Editing an antibody Fv against FeoA

The target is ferrous iron uptake system component FeoA from Cyclobacteriaceae: MTADQLKISHSAIIEDLIDSPLKVNLMELGFLPGKKITLQFKAPSNGPLAFLIENTLLALRKQEAALLQVKIIS

The starting Fv, numbered sequentially along each chain: VH: QVQLQESGPGLVKPSQTLSLTCSFSGFSRSISSATIGWIRQPSGKGLEWLAHIDWNDEKSYNPSLKSRLTISKDTSKNQVSLKITSVTAADTAVYFCAHEQLGLGAIGYWGQGTLVTVSS VL: DIQMTQSTSSLSASVGDRVTITCRASQSVSFFLNWYQQKPGKAVKLLIYYASKLGSGVPSRFSGSGSGTDYTLTISSLQQEDFATYFCQQVYTSSTTFGQGTKLEIK

Computed backbone of the complex, before any changes:
Amino acid sequence: MTADQLKISHSAIIEDLIDSPLKVNLMELGFLPGKKITLQFKAPSNGPLAFLIENTLLALRKQEAALLQVKIIS
Amino acid sequence: QVQLQESGPGLVKPSQTLSLTCSFSGFSRSISSATIGWIRQPSGKGLEWLAHIDWNDEKSYNPSLKSRLTISKDTSKNQVSLKITSVTAADTAVYFCAHEQLGLGAIGYWGQGTLVTVSS
Amino acid sequence: DIQMTQSTSSLSASVGDRVTITCRASQSVSFFLNWYQQKPGKAVKLLIYYASKLGSGVPSRFSGSGSGTDYTLTISSLQQEDFATYFCQQVYTSSTTFGQGTKLEIK
């Protein structure tokens, strides 16, 4: 599944990044394979998603979050 | 360093099409990885978001203006353009281009703005 | 659309004052709120994102707070260079909207 499908307060491990023009930029922000992310806030519809990663809160749009392949852990 | 510069006609007659171009430099990658938007400010008034185009060429428009707006991107020239059709005096404003920074949910960089006046 | 209201359009203050600027949303925006500084002849500058996070290169005298519908920008000790117009922005919806601005002037 991809990170845009995560539910509020659920966590996942990043397995891979889908190839895209954003791949390096997402990696520079800390979205790396093996890292845990938690969805803390989600705006309605296709609004932004706020992820906690390594104690930093980062906001991605739905399409940006969809570039992160993840496995749910809780 | 990221730099954005707007280019526009200065003066446009009512009913004509307003065309604006935003040129970019200083991105770590080409504009193909950026989300670029347009915001305007009528004299003495607040800011109004118009449109943006993202890295995947998906376009979003202010719903109240959508029928008159067209945004496009030319990655080979590092440019984003906005067209506004059927202009009136209400379209007189300073027009800003804006870079929405990945991960912030915010506009990280703004251009200086360009004044467009709609007058007979 | 979510309406963003800055109830004060103009505010006078002296260098060294603590200044608070408020922004109210017509519905909850869940911390998806930004603050910008606009000066004549200069590019608009991001001050605060995600309600409370400091933008790059922004002095620590700036802070943001709030939740739900009510958000504030605080300048703890006003400097000469802080006289400007301040705007809030909600990014909770895809149709982002701005407050009308608060102009901060030298007393």

All structures and binding effects described here are predicted, not measured.

What happens with VH Trp55→His, in CDR-H2?

Result: The variant is predicted to bind more weakly, so the starting design remains the incumbent. Tryptophan covers target Pro21, Leu22, Gln63 and Leu67, whereas histidine reaches only Leu22. Nearby, VH Ser33 leaves target Pro21 and replaces VH Arg29 in hydrogen bonding to target Asn25. A small polar ring probably covers this largely nonpolar patch too poorly.

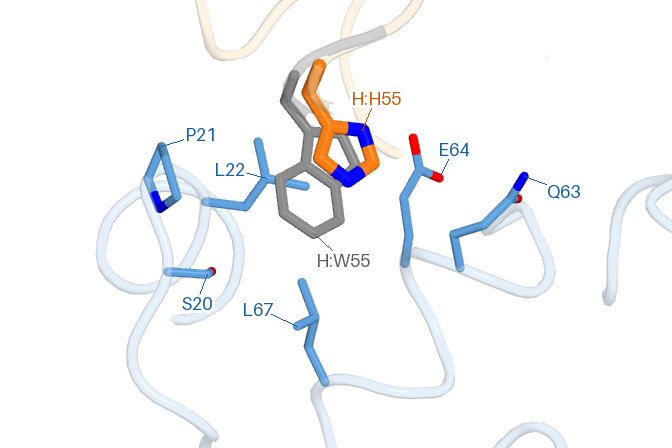
VH Trp55→His, with the old side chain gray, the new one orange, and target residues including Pro21, Leu22, Gln63 and Leu67 blue. These views use one predicted model apiece and draw its polar contacts as dashes; the discussion ignores those that don't recur across predictions.

How does VH Ser32→Leu + VL Phe32→Ser, in CDR-H1 and CDR-L1, fare?

Result: The pair is strongly disfavored by the calculation and is dropped. In the incumbent, VH Ser32 only grazes target Pro21, while VL Phe32 rests against target Phe41, Pro48 and Ala50. The variant cannot be placed reliably on the target. Lost aromatic packing is a plausible cause, but the edits were not tested separately.

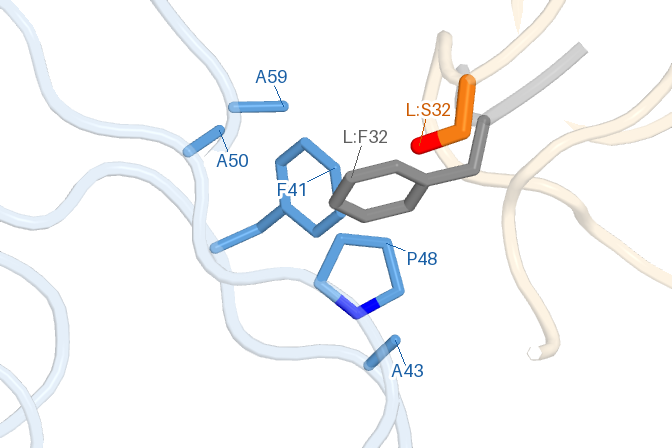
VL Phe32→Ser with target Phe41, Pro48 and Ala50.

What follows from VH Gly103→Ser, in CDR-H3?

Result: It underperforms in silico and is not kept. Glycine's backbone hydrogen bonds to the backbone of target Ala59. Serine loses that bond and merely brushes target Leu58 and Ala59, although VH Leu104 now leans on Ala59. The loop's close approach to this strand may leave little room for a side chain.

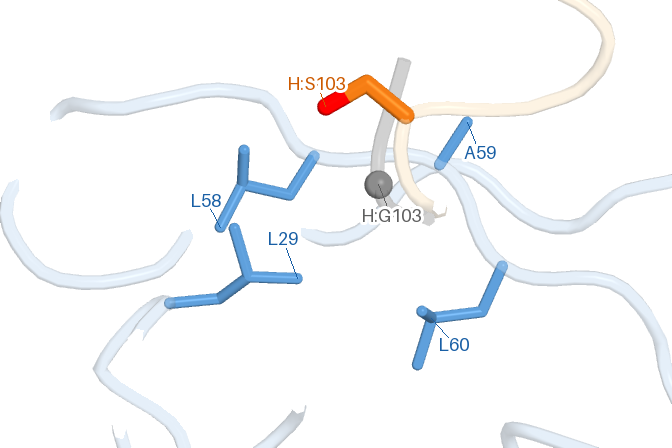
VH Gly103→Ser beside target Leu58 and Ala59.

What is the effect of VL Val29→Ile + VL Ser94→Asp, in CDR-L1 and CDR-L3?

Result: This step is predicted to boost binding, and both edits enter the incumbent. VL position 29 makes no lasting target contact before or after. VL Ser94 had none either, but aspartate forms a salt bridge with target Arg61. That charge pairing may explain the gain, though an indirect contribution from isoleucine cannot be excluded.

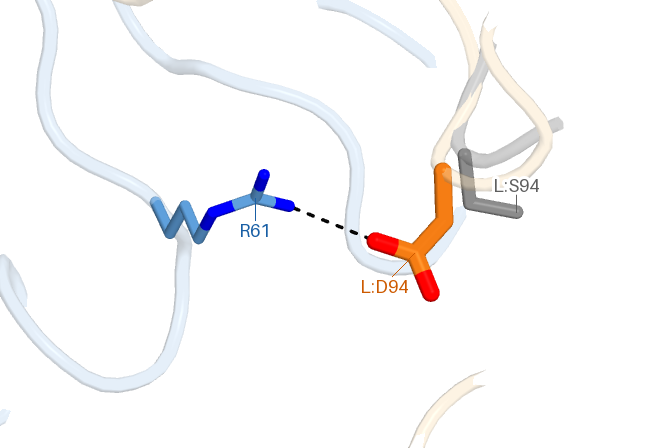
VL Ser94→Asp with target Arg61.

How does the design respond to VH Thr35→Lys + VH Glu100→Asp, in CDR-H1 and CDR-H3?

Result: It is predicted to bind much more weakly, and the incumbent stands. The shorter aspartate loses glutamate's salt bridge to target Arg61, while neither residue at VH position 35 steadily touches the target. The Fv also shifts, separating VH Trp55 from target Pro21 and VH Leu102 from target Leu26 and Glu64. The acid's reduced reach, the added lysine or both could be responsible.

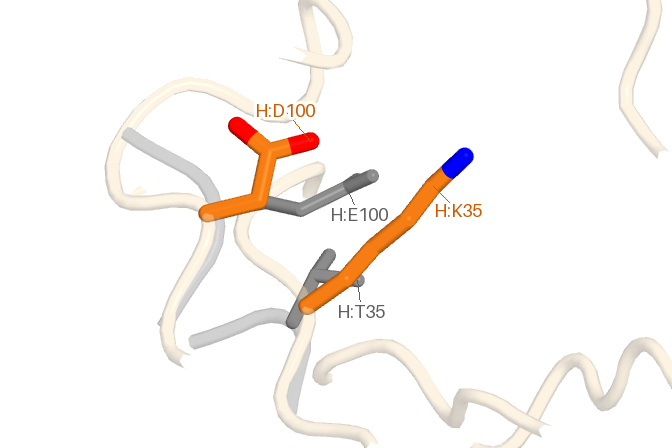
VH Thr35→Lys + VH Glu100→Asp, with the old binder overlaid on the new pose.

What comes of VH Leu102→Val + VH Gly103→Leu, both in CDR-H3?

Result: The combination is computed to be highly unfavorable and is discarded. VH Leu102 lies against the target's helical residues Asn25, Leu26, Leu29 and Glu64, of which the shorter valine keeps Asn25 and Leu29. The new VH Leu103 meets target Leu58 but lacks the backbone bond to Ala59, and VL Asp94 loses target Arg61. Either edit could be spoiling the loop's fit.

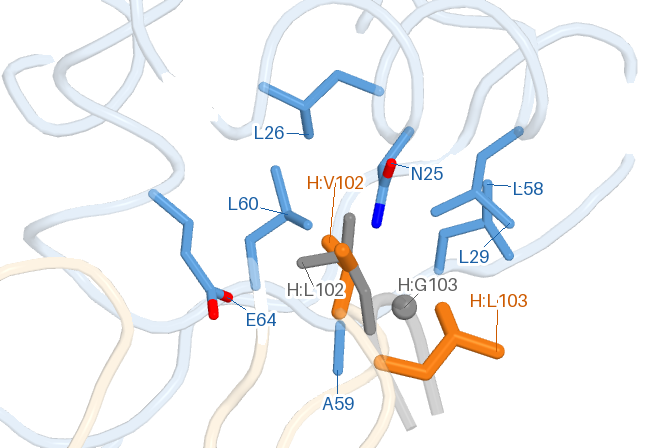
VH Leu102→Val + VH Gly103→Leu among target Asn25, Leu26, Leu29, Leu58, Ala59 and Glu64.

What does VH Trp55→Phe do in CDR-H2?

Result: Predicted binding is about the same, and tryptophan stays. Phenylalanine holds target Leu22, Gln63 and Leu67 and trades Pro21 for Glu64. Set beside histidine, this suggests that the patch suits a sizeable hydrophobic ring without specifically requiring an indole.

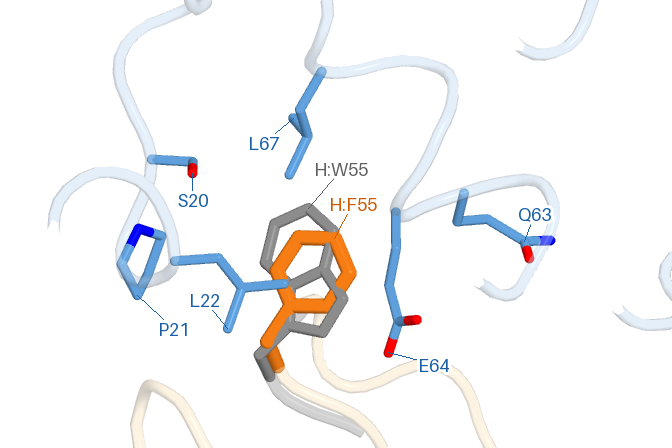
VH Trp55→Phe with target Pro21, Leu22, Gln63, Glu64 and Leu67.

How does VL Tyr50→Phe, in CDR-L2, compare with the incumbent?

Result: It outperforms the incumbent in silico and is carried forward. Tyrosine contacts target Phe41, Ala50 and Leu57, and phenylalanine retains Ala50 and Leu57. Both rings are chemically suited to these nonpolar strand residues, and the contacts do not explain the gain.

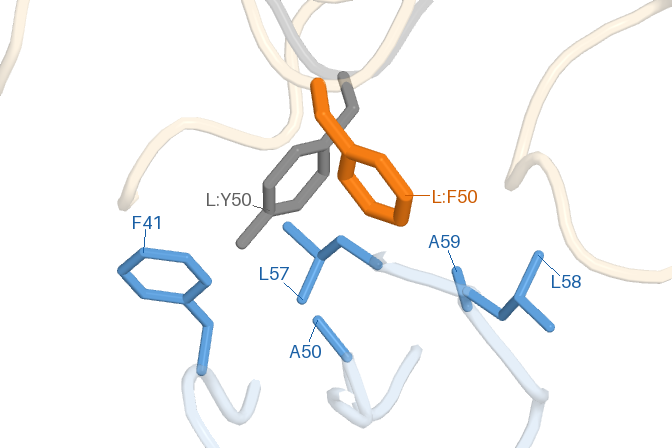
VL Tyr50→Phe near target Phe41, Ala50 and Leu57.

What happens with VH Leu104→Tyr, in CDR-H3?

Result: The edit is predicted to diminish binding and is set aside. Leucine only skims target Ala59. Tyrosine settles against target Leu58, but VL Phe32 loses contact with target Ala43, so the bulkier ring may disturb packing elsewhere.

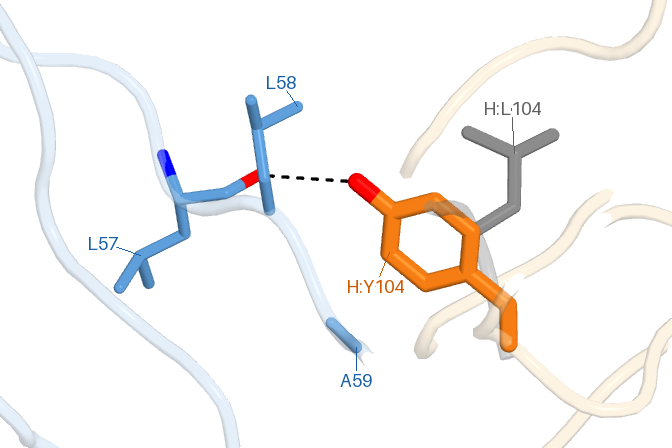
VH Leu104→Tyr beside target Leu57, Leu58 and Ala59.

What is the effect of VH Glu58→Asp, in CDR-H2?

Result: It is computed to be roughly neutral, and glutamate stays. Both acids make only glancing contact with target Gln63 in this comparison. A new contact between VL Lys53 and target Leu57 brings no evident benefit.

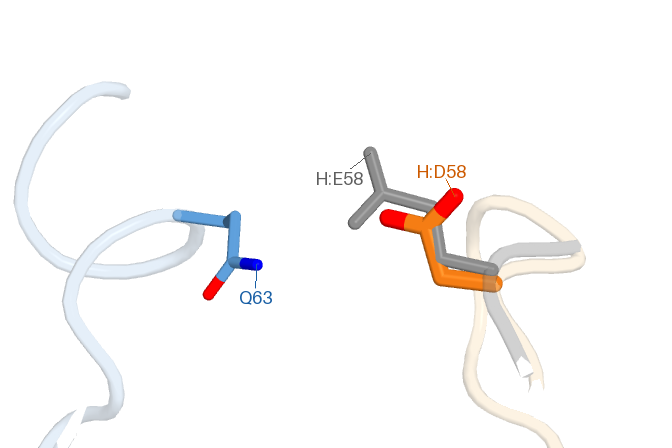
VH Glu58→Asp with target Gln63.

How does VH Glu58→Ser fare at the same position?

Result: The calculation again shows no clear preference, leaving the incumbent unchanged. Serine gives up both the charge and the faint contact with target Gln63, which suggests that neither contributes much.

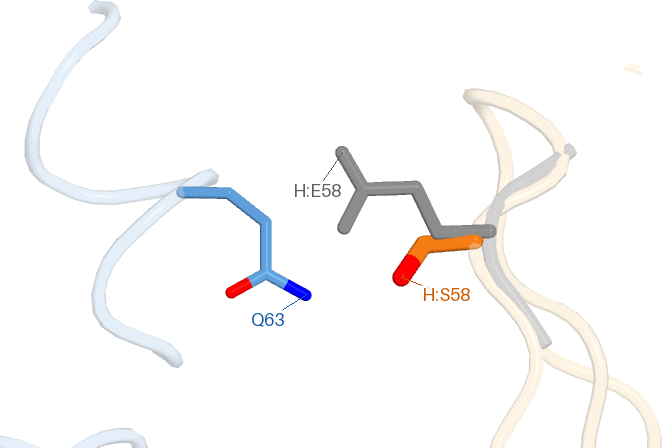
VH Glu58→Ser with target Gln63.

What follows from VH Leu102→Thr + VL Phe31→Leu, in CDR-H3 and CDR-L1?

Result: This step is disfavored by the calculation, and neither edit is kept. VH Leu102 here spans target Asn25, Leu26, Leu29, Leu60 and Glu64, while the smaller, more polar threonine touches only Leu29. VL position 31 meets target Phe41 with either side chain. The loss at VH position 102 is the likelier cause, though it was not isolated.

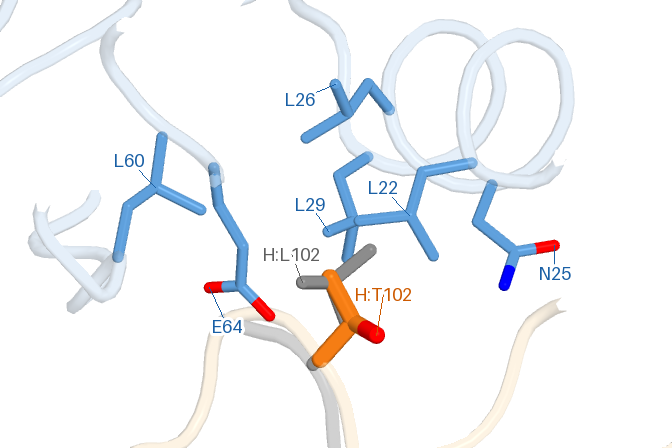
VH Leu102→Thr among target Asn25, Leu26, Leu29, Leu60 and Glu64.

What does VH Gly103→Tyr do in CDR-H3?

Result: It underperforms in silico by a wide margin, so glycine stays. Tyrosine preserves the backbone bond to target Ala59 and adds packing against target Leu29 and Leu58, yet the salt bridge from VL Asp94 to target Arg61 disappears. The backbone bond alone is apparently not enough, and accommodating a side chain here probably strains the surrounding interface.

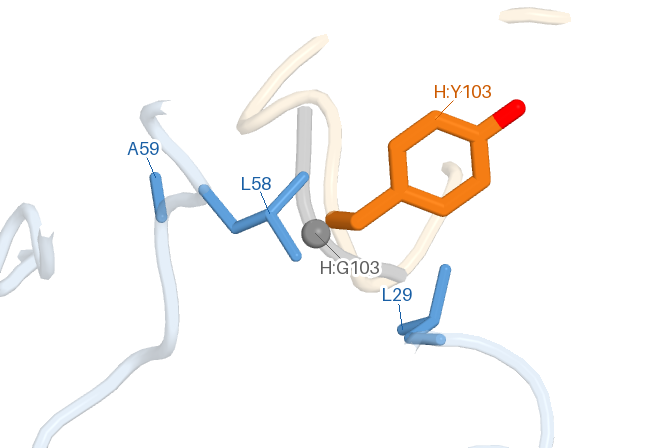
VH Gly103→Tyr with target Leu29, Leu58 and Ala59.

What comes of VH Gly105→Leu, in the same loop?

Result: The variant is predicted to bind more tightly and becomes the incumbent. Glycine scarcely reaches target Ala59, whereas leucine nestles against target Pro48, Ala59 and Arg61. Filling this space with a hydrophobic side chain seems to outweigh the drawbacks: VL Phe32 loses target Ala43, and VH Glu100 comes near the similarly charged target Glu64.

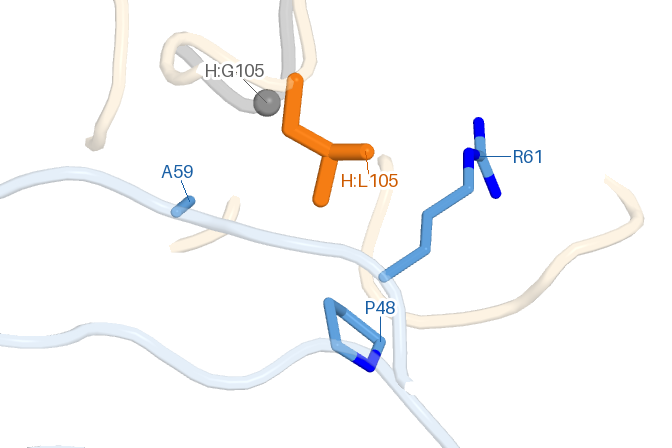
VH Gly105→Leu with target Pro48, Ala59 and Arg61.

How does the design respond to VL Phe50→Tyr, which restores the original CDR-L2 residue?

Result: It performs about equally in silico, and phenylalanine is retained. Both rings now contact target Phe41, Ala50 and Leu57. The earlier advantage of removing the hydroxyl may therefore depend on the rest of the design.

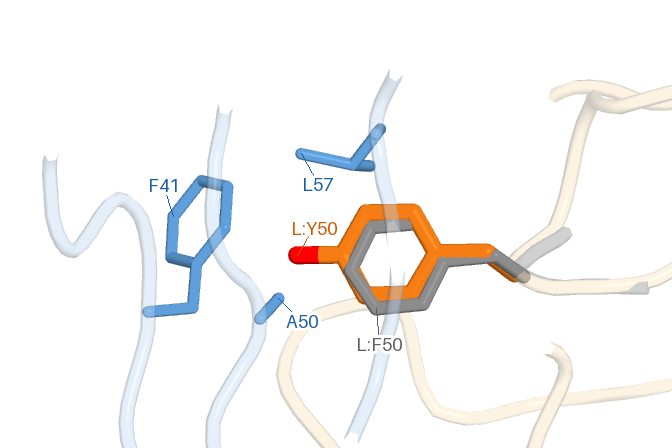
VL Phe50→Tyr near target Phe41, Ala50 and Leu57.

The best design overall carries VH Gly105→Leu + VL Val29→Ile + VL Tyr50→Phe + VL Ser94→Asp. Its interface is modelled with confidence, and it is predicted to bind much more tightly than the starting Fv.

Its sequence is: VH: QVQLQESGPGLVKPSQTLSLTCSFSGFSRSISSATIGWIRQPSGKGLEWLAHIDWNDEKSYNPSLKSRLTISKDTSKNQVSLKITSVTAADTAVYFCAHEQLGLLAIGYWGQGTLVTVSS VL: DIQMTQSTSSLSASVGDRVTITCRASQSISFFLNWYQQKPGKAVKLLIYFASKLGSGVPSRFSGSGSGTDYTLTISSLQQEDFATYFCQQVYTDSTTFGQGTKLEIK

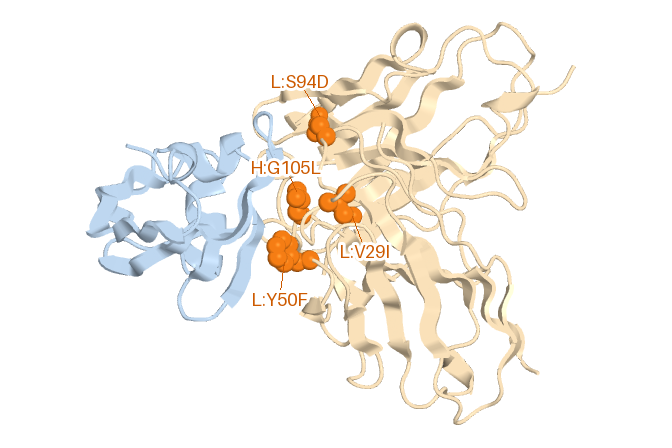
The final complex, with the target pale blue, the binder pale orange and the side chains that differ from the start as orange spheres.

Against FeoA, the predictions favor a CDR-H3 with leucine at VH 102 against the target's helices, glycine at VH 103 for backbone pairing with target Ala59, and leucine at VH 105 against target Pro48, Ala59 and Arg61. The favored design also pairs target Arg61 with the acids VH Glu100 and VL Asp94.

Around that center, the predictions favor hydrophobic rings: tryptophan or phenylalanine at VH 55, and phenylalanine or tyrosine at VL 50. VL Phe31 and Phe32 cover target Phe41, and the unedited VL Tyr92 covers target Ala43 and Pro44. VH 58 tolerates smaller polar residues. The calculations argue against side chains at VH 103, histidine at VH 55 and tyrosine at VH 104. On the weaker evidence of paired edits, they also discourage shortening VH Glu100 or VH Leu102 and removing the ring of VL Phe32.